User: The target is a bacterial CdiA-CT RNase A domain-containing protein.

Target sequence: MLTRSATYPDRETAQWATQAVVSQNEQLVHRWLTRADRERLTIEAHWPSRAEPVGQVLPQATMLAGHPPVDVRAARVVLKRAPDSALGFTVHATFPILP

Starting nanobody: QVQLQESGGGLVAAGGSLRLSCAASGNVDDLSSMGWYRQAPGKERELVASIYLTGFIVYADSVKGRFTISRDNAKNTVYLAMASLKPEDTAVYYCAARDAYDDDDDYDGDYAPSYWGQGTQVTVSS

Predicted complex (target, then binder):
Amino acid sequence: MLTRSATYPDRETAQWATQAVVSQNEQLVHRWLTRADRERLTIEAHWPSRAEPVGQVLPQATMLAGHPPVDVRAARVVLKRAPDSALGFTVHATFPILP
Amino acid sequence: QVQLQESGGGLVAAGGSLRLSCAASGNVDDLSSMGWYRQAPGKERELVASIYLTGFIVYADSVKGRFTISRDNAKNTVYLAMASLKPEDTAVYYCAARDAYDDDDDYDGDYAPSYWGQGTQVTVSS
Repeated sequence: MLTRSATYPDRETAQWATQAVVSQNEQLVHRWLTRADRERLTIEAHWPSRAEPVGQVLPQATMLAGHPPVDVRAARVVLKRAPDSALGFTVHATFPILP
Repeated sequence: QVQLQESGGGLVAAGGSLRLSCAASGNVDDLSSMGWYRQAPGKERELVASIYLTGFIVYADSVKGRFTISRDNAKNTVYLAMASLKPEDTAVYYCAARDAYDDDDDYDGDYAPSYWGQGTQVTVSS
């Protein structure tokens, strides 16, 4: 079956990338928070000039047997509404992505 | 809802150029990206180029250096300038857009666009 793996190298990088994705999409987040519909918001950001990768992605095994993980400089964040929280949302998922 | 209207396809000789246009209408402020996919006969639809709301641009390796995606925010229109066209570029080209609020449960896999245009044929003769 399809297997895809995406990992941040450490907690500090995961926090940085997650906060960066949210801040770079602040207009979408603000509009989403003022709506009554749509339980989730999926947003991305890309840092092609960043000195260090933000994580690694292992491409689908069915295409490339034995190939190593790929360093990436982009991340995706999924937010869920959390009206009882201070921000109005929680981070449901965060992971590095291939662009 | 967002509607996408493509134009600019046609027949062109190898080495030639075409420019595709895609005008978006409706709830266009909900879009996080717009782009172009293509599908050749007997093949799966593949990404050609995308432009994100953040300004980031992605190209398929097969078109880098030959195709240029751009966006006119005032017109909510995305363009694909195609140069140095090859017979293998022959395909139906589809405008596509991602709704930032799409609730697709397969969020950690490959993105599926939320909206598609009707497609425009590009044919590159040898």

Advisor: All structures and effects here are computed from a model of the interface rather than measured.

User: What does F56N do? The binder's Phe56, in CDR2, rests against target His46 and Pro48.

Advisor: It is predicted to be neutral, so the starting nanobody remains the baseline. Asn56 loses Pro48 but touches His46 and hydrogen-bonds to its backbone, which may compensate.

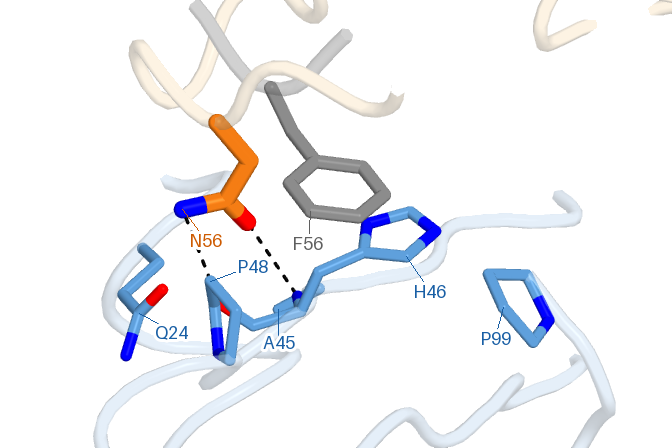
F56N near target His46 and Pro48, with the old side chain gray, the new one orange and target residues blue. Throughout, dashed lines are the polar contacts of just the one model drawn; only those that persist from model to model count as bonds in the text.

User: What about Y52T, D99Q and D104E? Tyr52 touches target His46, Asp99 pairs with target Arg38, and Asp104 has no steady partner.

Advisor: The combination is predicted to be deleterious. No reliable pose emerges, and no single mutation can be blamed.

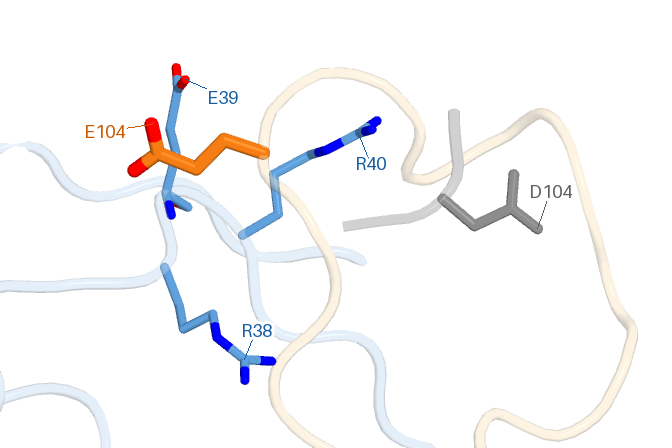
D104E overlaid on the baseline pose, near target Arg38, Glu39 and Arg40.

User: And F56V, replacing the ring beside target His46 and Pro48?

Advisor: The prediction is deleterious, with the binder's placement uncertain. Short, branched valine may fit against His46 less well than a flat ring or amide.

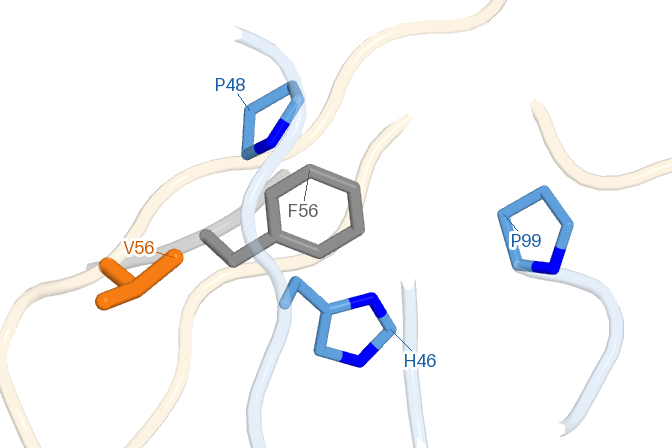
F56V beside target His46, Pro48 and Pro99.

User: How do Y101W, D105Y and Y111E fare in CDR3? Tyr101 lies among target Trp32, Arg35, Arg38 and Leu41, Asp105 pairs with target Arg40, and Tyr111 meets target Thr42, Glu44 and Arg76.

Advisor: Together they are predicted to be deleterious. Without a dependable pose, crowding at 101 and a lost salt bridge are only possible causes.

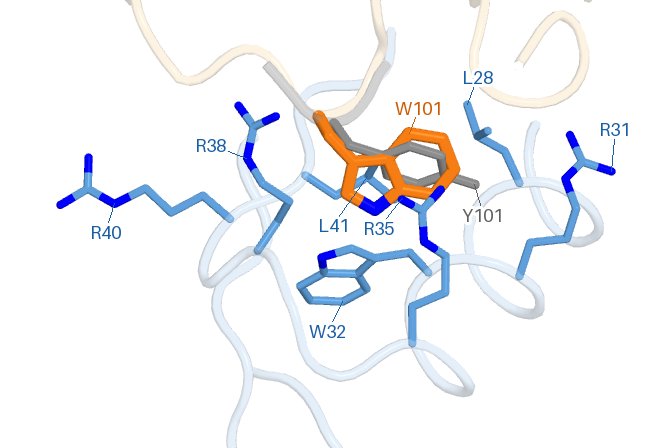
Y101W among target Trp32, Arg35, Arg38 and Leu41.

User: What of Y101F alone? Besides that packing, Tyr101 has a backbone hydrogen bond to target Arg38.

Advisor: This mutation is predicted to be beneficial and enters the baseline. Phe101 keeps target Trp32, Arg35 and Leu41, although the Arg38 contacts and binder Ala100's backbone bond to target Thr42 disappear. This partly hydrophobic pocket probably prefers a ring with no hydroxyl to bury.

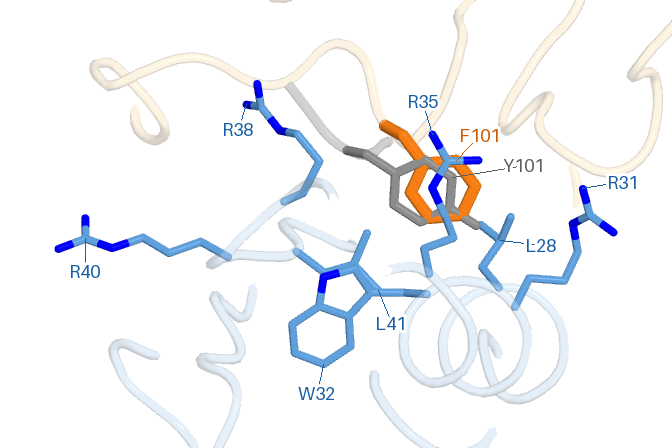
Y101F among target Trp32, Arg35 and Leu41.

User: And G109Y? Gly109, in CDR3, makes a backbone hydrogen bond to target Arg76.

Advisor: It comes out as deleterious in the prediction. Tyr109 keeps that bond and reaches target Thr3, Ala6 and Phe95, but binder Tyr107 loses its bond to Arg76, and CDR1 loses contacts with target Arg31. The added bulk may shift the binder.

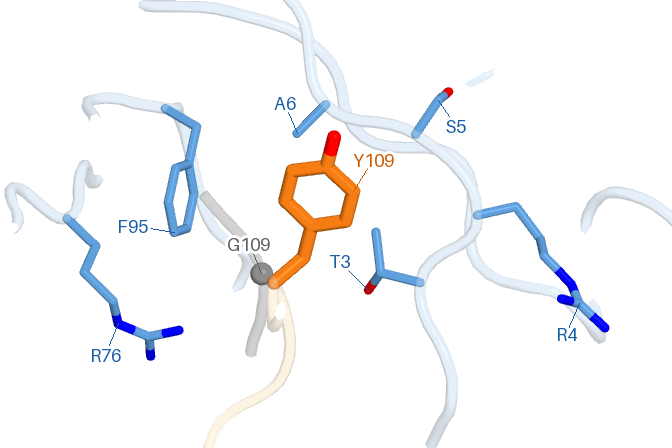
G109Y near target Thr3, Arg76 and Phe95, with the old binder overlaid on the new pose.

User: What about F56Y, D103K and Y107F? Phe56 touches target His46, Pro48 and Pro99, and Asp103 grazes target Arg38. Tyr107 bonds to target Arg76 and covers Val78, His92, Ala93 and Phe95.

Advisor: This design is predicted to be deleterious. Tyr56 loses Pro99, Lys103 makes a backbone bond to Arg38, and Phe107 loses His92 and Arg76. Looser CDR3 packing or a positive charge near arginines could be responsible.

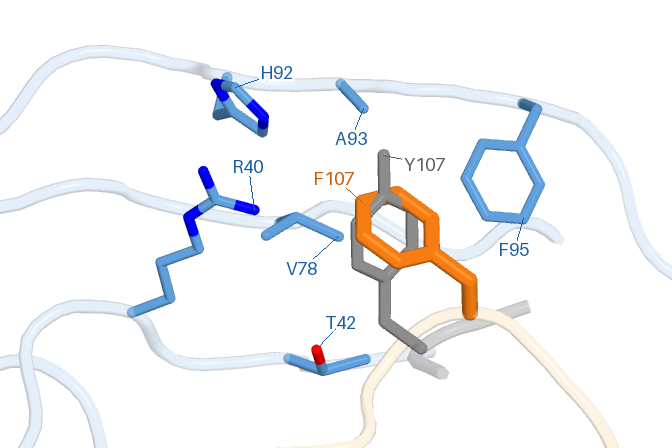
Y107F against target Val78, His92, Ala93 and Phe95.

User: And L53M, F101M and D110I? Leu53 touches target Leu28, Phe101 sits by target Trp32, Arg35 and Leu41, and Asp110 has no stable contact.

Advisor: A deleterious effect is predicted, and the binder has no trustworthy placement. Losing the ring at 101 may matter, but that mutation is not isolated.

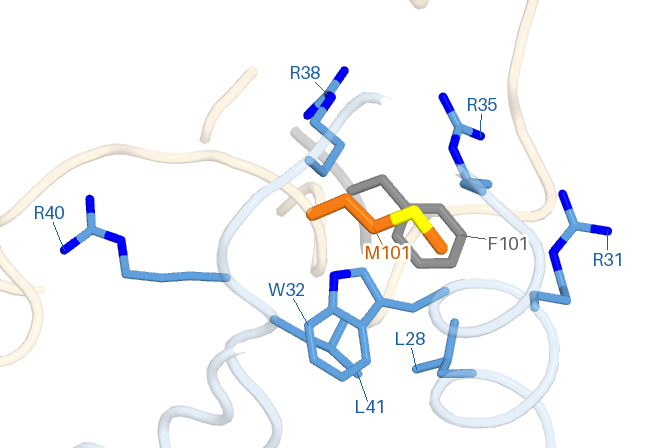
F101M near target Trp32, Arg35 and Leu41.

User: What does D30R do? Asp30, in CDR1, forms salt bridges with target Arg31 and Arg35.

Advisor: It is predicted to be strongly beneficial and joins Y101F in the baseline. Arg30 pairs with target Asp37, despite nearby Arg38, while binder Asp29 takes over Arg35. Binder Ala100 and Asp102 gain backbone bonds with target Thr42 and Arg40. The reversal probably matches this patch's mixed charges better, letting CDR3 settle along the target strand.

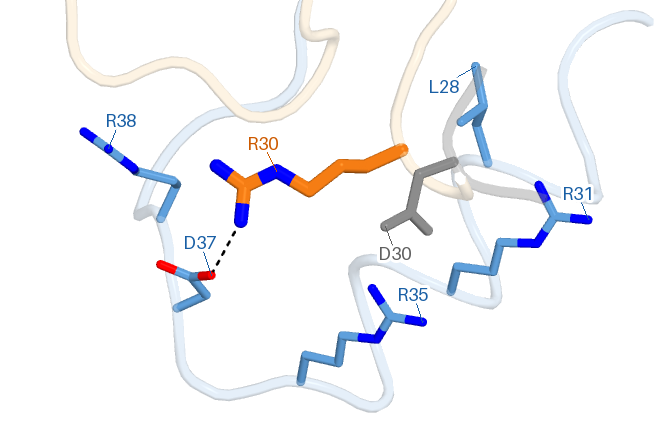
D30R near target Arg31, Arg35, Asp37 and Arg38.

User: How about A100S, Y107K and D110T? Ala100 contacts target Leu28 and Thr42, Tyr107 covers the patch around target Phe95, and Asp110 brushes target Arg4.

Advisor: The set is predicted to be strongly deleterious, leaving the pose unresolved. Lysine on a largely hydrophobic patch is a plausible cause, though the other mutations may contribute.

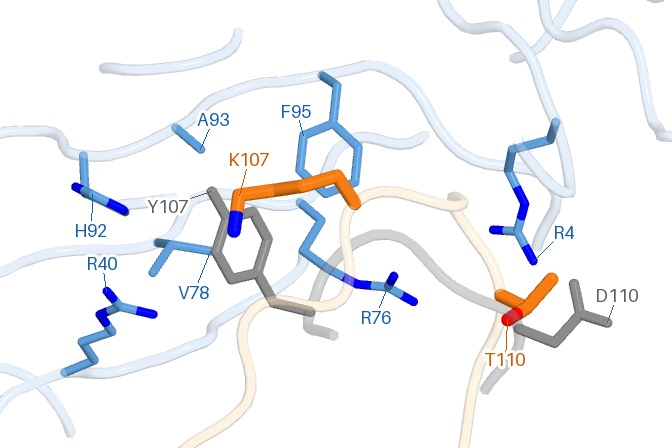
Y107K and D110T overlaid on the baseline pose, near target Arg4, Val78 and Phe95.

User: And G109E? Gly109 now makes backbone bonds to target Arg4 and Arg76.

Advisor: The predicted effect is neutral, and the baseline stands. Glu109 trades those bonds for packing and a salt bridge with Arg4, apparently an even exchange.

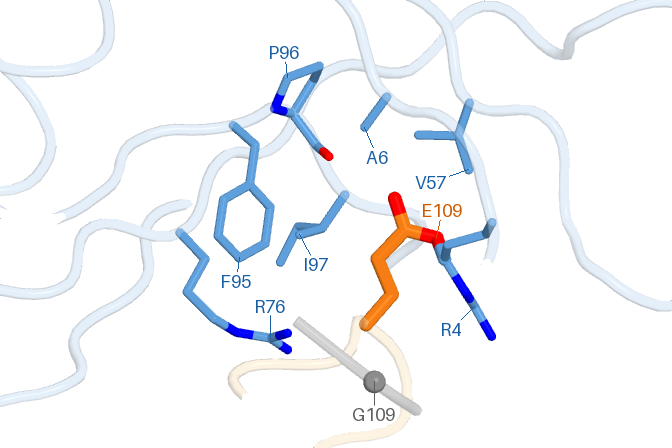
G109E near target Arg4, Arg76 and Phe95.

User: What about F56L, where the ring spans target His46, Pro48 and Pro99?

Advisor: Leucine is predicted to be strongly deleterious. It keeps only His46. As with valine, hydrophobicity without a flat face seems insufficient.

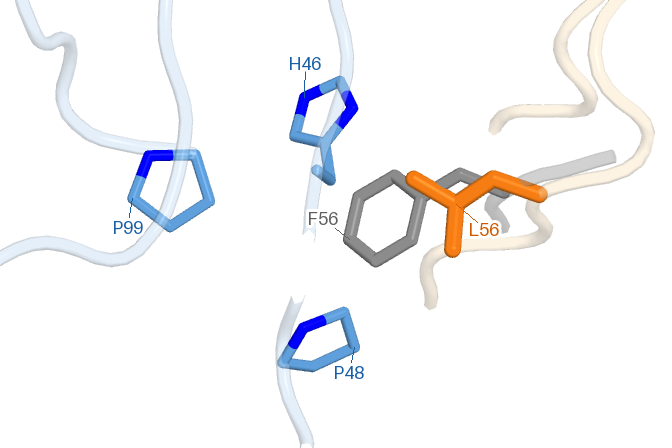
F56L beside target His46, Pro48 and Pro99.

User: And F56Y alone, at that same contact?

Advisor: Tyrosine is predicted to be neutral, so Phe56 stays. Tyr56 loses target Pro99 but retains His46 and Pro48, suggesting that the ring preserves the packing that matters.

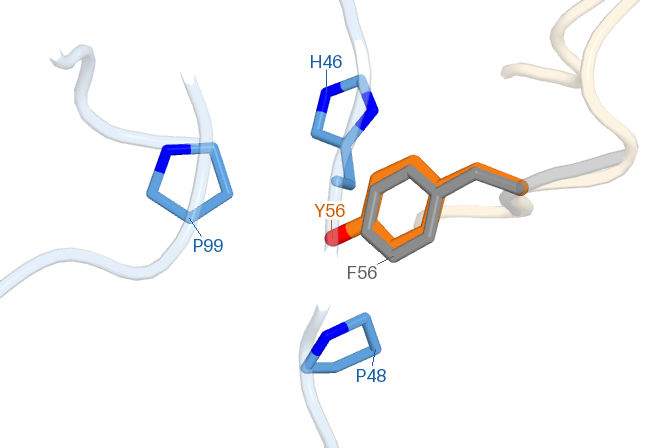
F56Y beside target His46, Pro48 and Pro99.

User: How do R30L, F56M and D102T fare? Arg30 pairs with target Asp37, Phe56 sits as before, and Asp102 hydrogen-bonds to target Thr42 and the Arg40 backbone.

Advisor: They are predicted to be strongly deleterious. Leu30 leans on target Arg35 with no salt bridge, Met56 keeps target His46 and Pro48, and Thr102 only skims the strand. The lost polar links probably matter, but the effects cannot be separated.

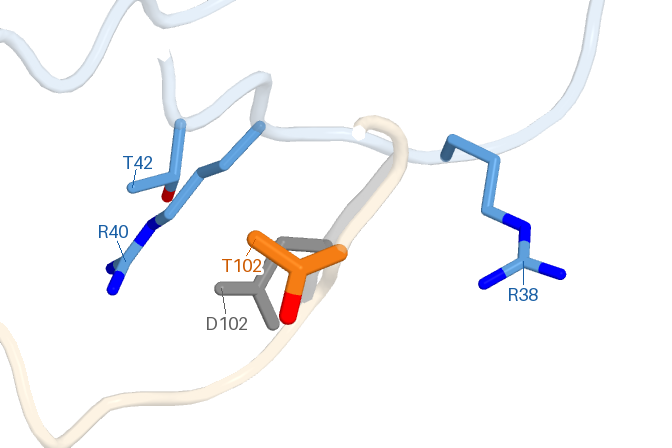
D102T near target Arg38, Arg40 and Thr42.

User: What about V58N, D108G and G109E? Val58 has no steady partner, Asp108 touches target Phe95, and Gly109 bonds to target Arg4 and Arg76.

Advisor: This design is predicted to be beneficial and becomes the baseline. Asn58 grazes target Pro99, Gly108 makes a backbone bond to Arg76, and Glu109 lies against target Leu2 and Thr3. G109E alone is neutral, so the gain appears to need at least one companion, perhaps because glycine at 108 lets the loop rearrange.

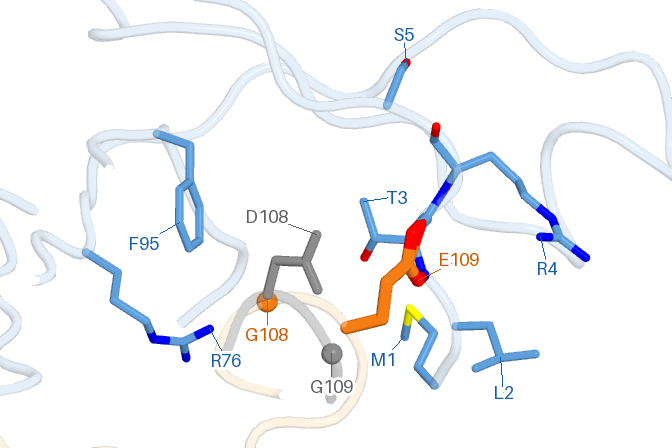
G109E and D108G near target Leu2, Thr3, Arg76 and Phe95.

User: What does F56Y do on this baseline, where Phe56 still meets target His46, Pro48 and Pro99?

Advisor: The prediction is again neutral, and the mutation is not kept. Tyr56 holds His46 and Pro48, while binder Glu109 loses target Leu2 and Thr3, hinting that those contacts add little.

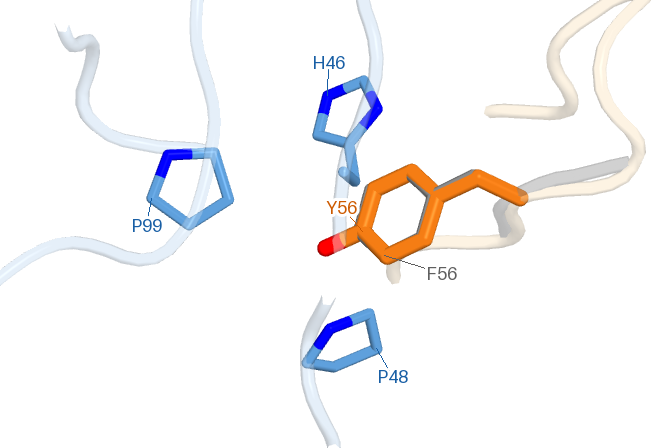
F56Y near target His46, Pro48 and Pro99.

User: Which design is best overall, and what does this target want?

Advisor: The best carries D30R, V58N, Y101F, D108G and G109E, together predicted to be strongly beneficial relative to the start.

Final sequence: QVQLQESGGGLVAAGGSLRLSCAASGNVDRLSSMGWYRQAPGKERELVASIYLTGFINYADSVKGRFTISRDNAKNTVYLAMASLKPEDTAVYYCAARDAFDDDDDYGEDYAPSYWGQGTQVTVSS

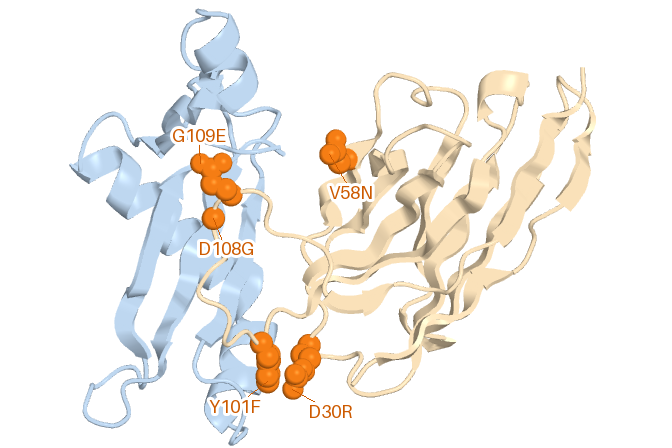
The final complex, with the target pale blue, the binder pale orange and mutated side chains as orange spheres.

The predictions favor an interface carried by CDR3 rings: phenylalanine at 101 against target Trp32 and Leu41, Tyr107 over target Val78 and Phe95, and Tyr111 by target Thr42 and Arg76. Binder Ala100 and Asp102 pair with the target strand's backbone, and Asp105 meets target Arg40. Except for 101, support for these positions comes only from modelled contacts and combined mutations.

In CDR1, the predictions favor arginine at 30 facing target Asp37, beside an acidic residue at 29 for target Arg35. Binder position 56 suits phenylalanine or tyrosine and tolerates asparagine, while 109 accepts glycine or glutamate. They disfavor valine or leucine at 56, tyrosine at 109, and combinations that strip away interface rings or salt bridges.